Student: The target is translation initiation factor IF-3: MHHRVRKKKATQKIYYQINHRISVPTMRVVDDQGHQLGVMSKEAALKLAIEENTDLVLVAQSAQPPVAKIIDFAKFKYQQQQKESSSRKSSRSVEIKEIMFTPFIAEGDFQNRIKRATEFLEGGDKVKLNVKFVGRQITHPEFGHQVLNKAIDQLKDLSTIERVPNLVGKILSAQLQPKHH

The starting design is a 71-residue minibinder: SYFETLPPEEQEEMLELFIEDLLESPKFKRLLEQVKNSEDSEEFKFNLEKTISYIKKVFPEFIEQVKEVMQ

Co-folded model of the target and the binder:
Amino acid sequence: MHHRVRKKKATQKIYYQINHRISVPTMRVVDDQGHQLGVMSKEAALKLAIEENTDLVLVAQSAQPPVAKIIDFAKFKYQQQQKESSSRKSSRSVEIKEIMFTPFIAEGDFQNRIKRATEFLEGGDKVKLNVKFVGRQITHPEFGHQVLNKAIDQLKDLSTIERVPNLVGKILSAQLQPKHH
Amino acid sequence: SYFETLPPEEQEEMLELFIEDLLESPKFKRLLEQVKNSEDSEEFKFNLEKTISYIKKVFPEFIEQVKEVMQ
């Protein structure tokens, strides 16, 4: 009979009230960018979260009025973890970081990938930008080129092109190297 | 709209391209998972409305991209 080793869970999680589980009727609402949206009812705040296709998170219950944030809850949890960390960099060699796009990537997701690419380039790493085609998308490679060229253009102040756009199989790729200074 | 000016066959192809890309989206996958894992009808409705709101946001972006490329 094998003895089962139980993996120990993290013993403590910060509990957040989200969406319909928020217990307060009125709150000050802020967006993900920190803009104040005003004091409003829970129902009005939920409507704004729906319009932004995201969540309503109660972040300061003890405030008067309580404060809630319109943000994806997964992203919010990630941000809270970042506040606790100290970053340590051991930069002995340049790495190549890969960023993946799709040909019709939504603008919000696109900008998140550009932000990551920017961080890598500022850290001194090379960035390989990839557009992956699925299904019928490969019959319209021009959309992949549009996305890739848009990404290169938005990164042009931070980088130079090391490898020009090239389609191999179902992946259109280019490689950027950071500008010095 | 530009989409409505396309022949029906091209409209269908464009929708297929959009759906294929949408299903690859990490954001959309999370929205669908939230709908699937809803614990009560109020949570289900909220998550479904979020998902519909997202589609309504990104579909015009897709159409503008198609229009821009096809000009």

How does it sit?

Tutor: The binder's first helix lies against target F104 and the stretch from V134 to H140. Its second reaches target N53 and D72, and its long third helix runs from target H20 past I50 to F104 and F143. All structures and binding effects here are computed estimates that only experiments could confirm.

Student: What does S53T do in the binder's third helix?

Tutor: By the model, the design is about as likely to bind as before. Serine rests against target I50 and hydrogen-bonds to the backbones of I50 and E51. Threonine only grazes I50 and N53, but binder K50 gains a backbone hydrogen bond with target N53, perhaps compensating. The starting design remains the parent sequence, on which mutations are made.

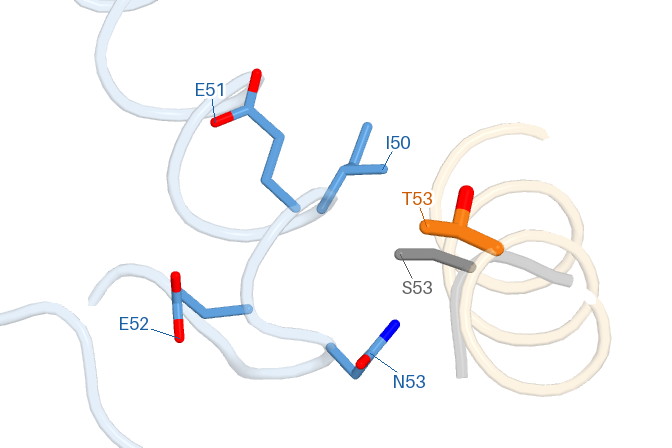
S53T near target I50, E51 and N53, with the old side chain gray, the new one orange and target residues blue. These views use one predicted model apiece and draw its polar contacts as dashes; only those that persist from model to model count as bonds in the text.

Student: And F62Y, further along that helix?

Tutor: The model makes binding far less likely. Phenylalanine leans on target F104, whereas tyrosine leaves the binder without a reliable placement. The added hydroxyl may be unwelcome in a nonpolar contact.

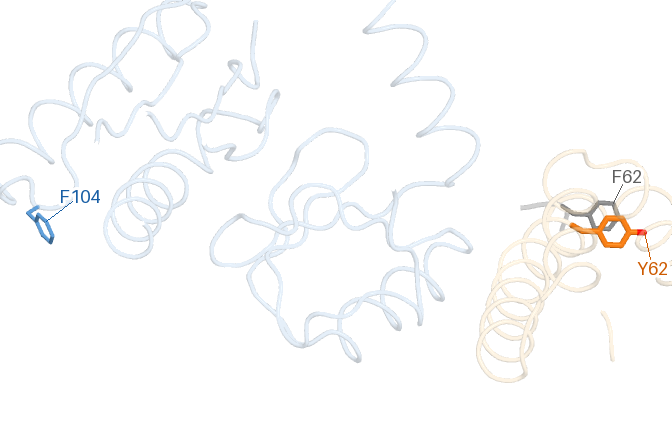
F62Y beside target F104.

Student: What about D21Y in the first helix?

Tutor: This design is far less likely to bind, by the model. Aspartate touches target F104 and hydrogen-bonds to T102, Q137 and the backbones of F104 and I105. No dependable arrangement emerges with tyrosine, whose large ring probably cannot replace a compact carboxylate in that network.

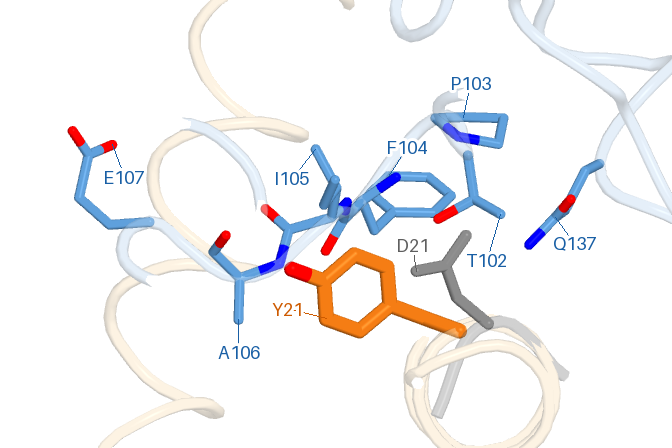
D21Y laid onto the earlier pose, with target T102, F104, I105 and Q137.

Student: How does L17Y fare, a turn earlier?

Tutor: Its modelled chance of binding is much lower. Leucine nestles among target F104, R136, Q137 and H140. The tyrosine design's position is uncertain, but a long, rigid ring may simply not fit that space.

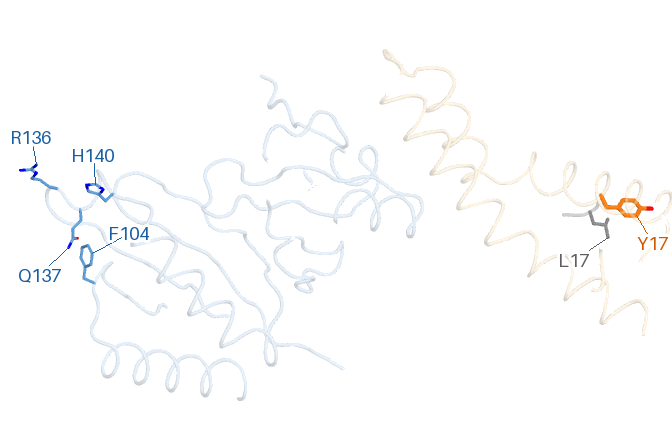
L17Y among target F104, R136, Q137 and H140.

Student: What happens with E20L, also in the first helix?

Tutor: The model finds it more likely to bind. Glutamate lies against target G135 and R136, hydrogen-bonding to the R136 backbone. Leucine gives up that bond and contacts G135 and Q137, while binder E16 settles against R136. Nonpolar contact seems worth more here than the hydrogen bond, perhaps because a carboxylate is costly to pull from water. This becomes the parent sequence.

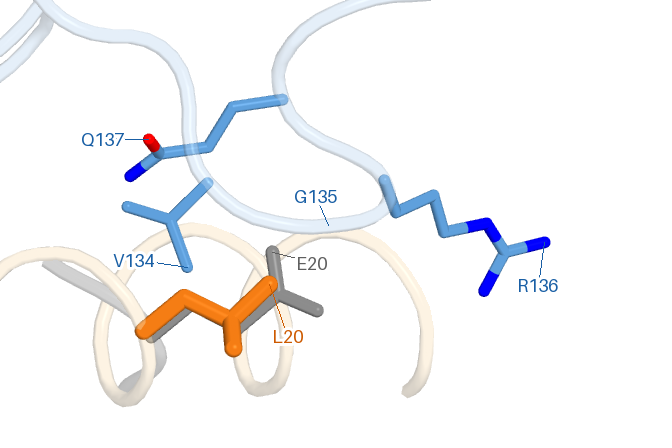
E20L beside target G135, R136 and Q137.

Student: And V69T, near the end of the third helix?

Tutor: Binding becomes less likely in the model. Valine touches target E142, F143 and Q146. Threonine keeps the first two contacts and hydrogen-bonds to Q146. The side chains have similar shapes, so this patch apparently prefers a methyl to a hydroxyl, even one that finds a partner.

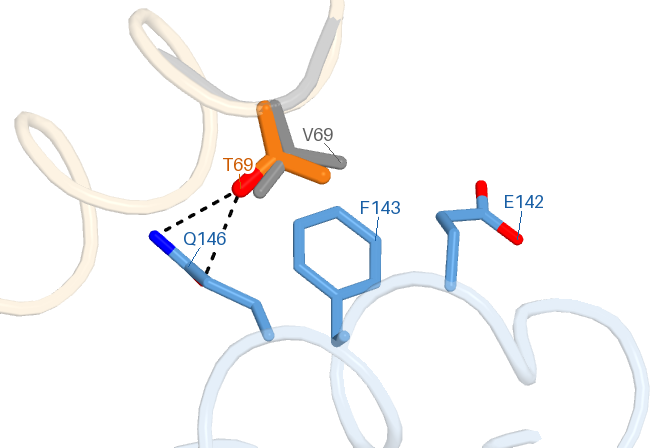
V69T with target E142, F143 and Q146.

Student: What does E13Q do in the first helix?

Tutor: It leaves the design far less likely to bind, by the model. In the parent sequence, glutamate lies against target R136, forms a salt bridge with it and hydrogen-bonds to H140. Glutamine yields no trustworthy placement. Being similar in size but neutral, it suggests that the charge matters.

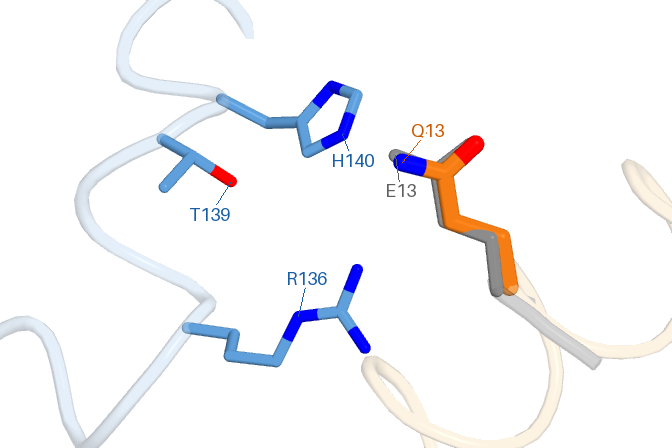
E13Q near target R136, T139 and H140.

Student: Back in the third helix, what about F62H?

Tutor: The model rates it much less likely to bind. Histidine still meets target F104, as phenylalanine does, but other contacts go: binder E13 no longer rests on target R136, binder D21 loses its hydrogen bond to the I105 backbone, and binder Y54 loses one to target D109. Together with F62Y, this suggests that polar rings suit the spot poorly.

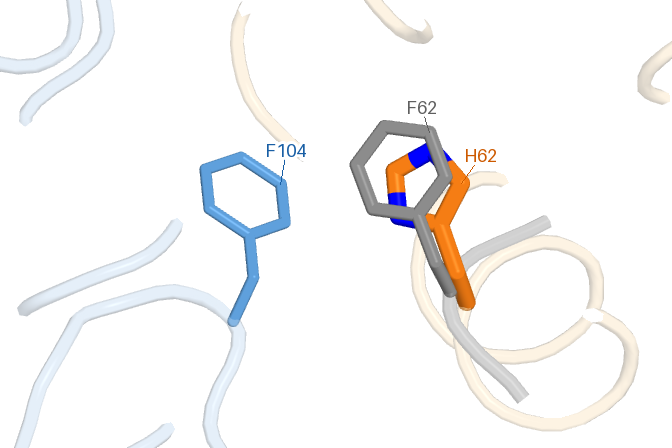
F62H beside target F104.

Student: And L20I in the first helix?

Tutor: This one is more likely to bind, by the model. Isoleucine keeps leucine's contact with target Q137 and trades G135 for V134, plausibly a better nonpolar partner. Binder E13 now leans on target H140 instead of R136, and binder M14 reaches H140 and F143. These gains apparently outweigh losing binder Y54's hydrogen bond to target D109 and binder Q65's packing against Q146. The parent sequence now carries I20.

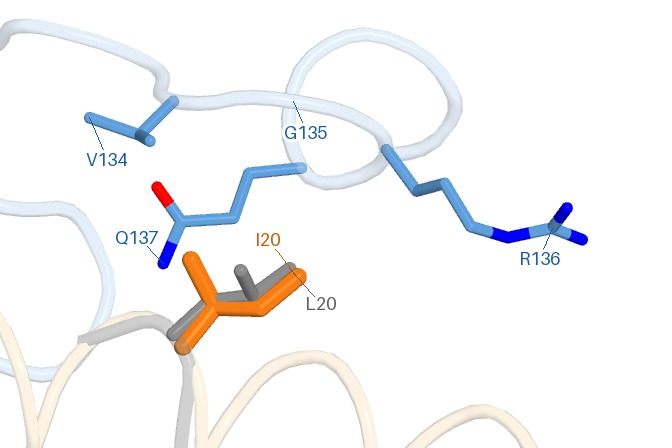
L20I beside target V134, G135 and Q137.

Student: What comes of L17R in the same helix?

Tutor: Modelled binding is far less likely. Leucine contacts target F104, R136, Q137 and H140, and its backbone hydrogen-bonds to Q137. Arginine finds no lasting partner, the binder shifts, and binder E13 and M14 lose H140. As with tyrosine, a larger, more polar side chain seems a poor fit.

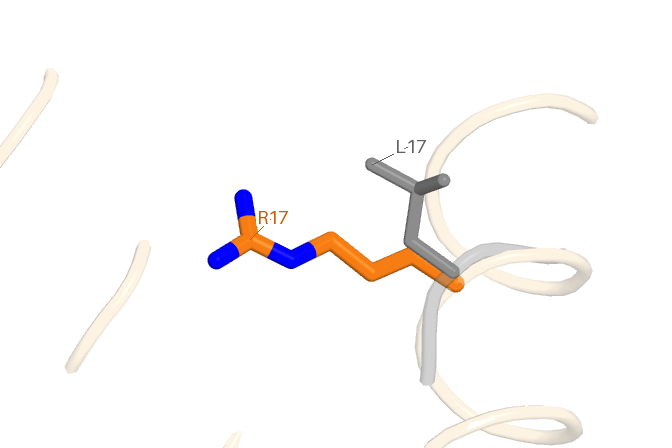
L17R, with the old binder laid onto the new pose.

Student: How about E13M?

Tutor: By the model, the likelihood of binding drops sharply. Glutamate presses against target H140 and hydrogen-bonds to it, while methionine merely brushes it. A nonpolar chain apparently cannot stand in for the carboxylate.

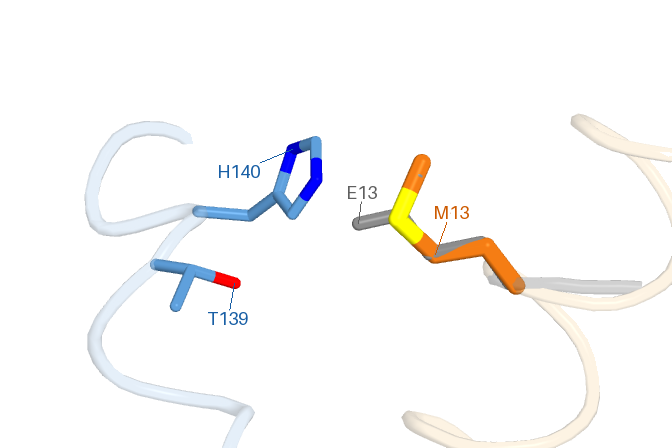
E13M near target T139 and H140.

Student: And Q65M in the third helix?

Tutor: That design is much less likely to bind, the model predicts. Methionine retains glutamine's contacts with target F104 and F143, but not its hydrogen bonds to Q146 and the P103 backbone. Elsewhere, binder M14 leaves target H140 and F143, binder E13's packing moves from H140 to R136, and binder Y54 regains its bond to D109. The amide may help hold the helices in position on the target.

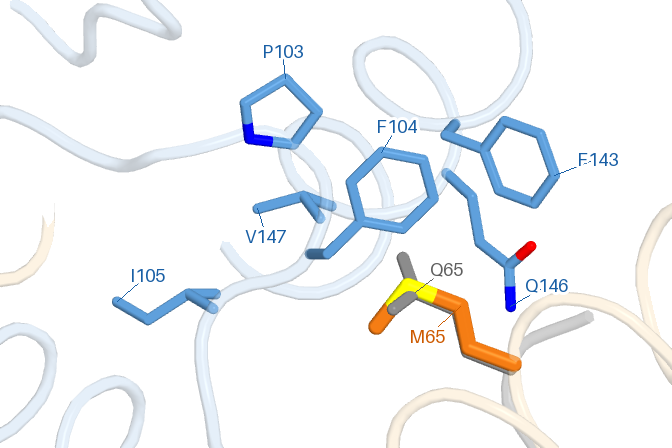
Q65M among target P103, F104, F143 and Q146.

Student: What does E13R do?

Tutor: It makes binding far less likely in the model. Arginine has no stable contact to replace glutamate's hold on target H140, and the binder moves. Binder K57 gains a hydrogen bond to the target E51 backbone, but binder M14 loses H140 and F143, and binder E16 loses its salt bridge to R136. Every replacement at this position removes a negative charge, which is the likely common cause.

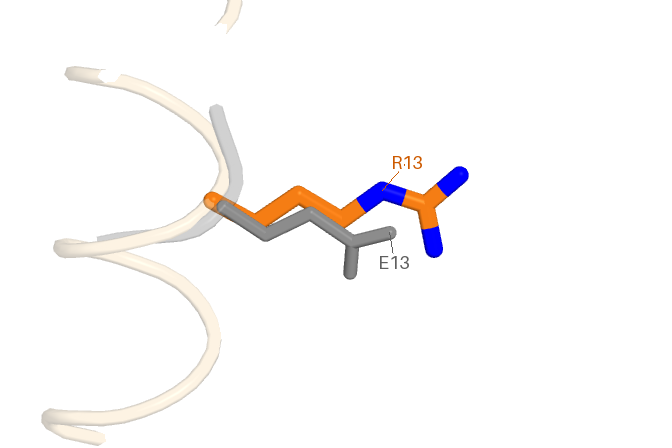
E13R, with the old binder superimposed on the new pose.

Student: What about F18W in the first helix?

Tutor: The model judges it less likely to bind. Phenylalanine only skims target F104. Tryptophan makes fuller contact, but binder E24 loses target V134. The extra bulk may nudge the helix out of place.

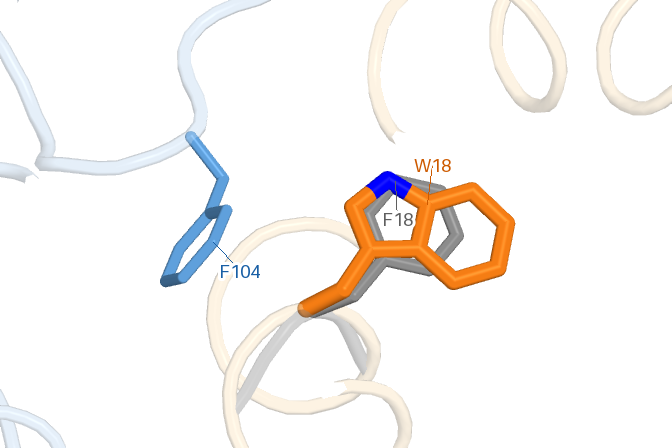
F18W beside target F104.

Student: And V58I in the third helix?

Tutor: It is far less likely to bind, by the model. Both valine and isoleucine sit against target A106, so the contacts do not explain the drop.

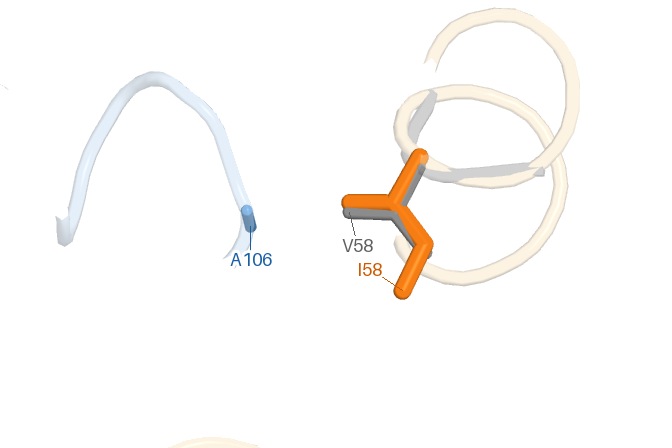
V58I beside target A106.

Student: Which design comes out best overall?

Tutor: The one carrying E20I, reached through E20L and then L20I. With that single difference, the model finds it far more likely to bind than the starting design.

Its sequence is: SYFETLPPEEQEEMLELFIIDLLESPKFKRLLEQVKNSEDSEEFKFNLEKTISYIKKVFPEFIEQVKEVMQ

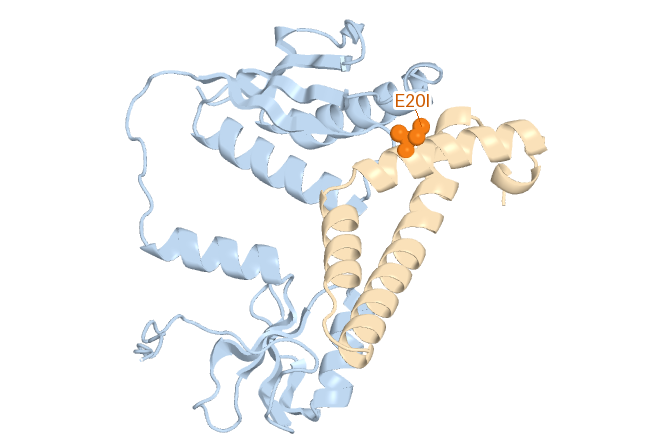
The final complex, with the target pale blue, the binder pale orange and the E20I side chain as orange spheres.

Student: So what does this target want from a binder?

Tutor: The predictions favor nonpolar contacts around target F104, V134 and F143, framed by specific polar ones. On the binder, that means leucine at 17, phenylalanine at 62, valine at 69 and a branched nonpolar side chain at 20, preferably isoleucine. They also favor binder E13 beside target H140, D21 bonding to the T102 to I105 loop and Q137, and Q65 linking target P103 and Q146.

They argue against removing those carboxylates or that amide, adding polarity at 62 or 69, and adding bulk at 17, 18 or 58.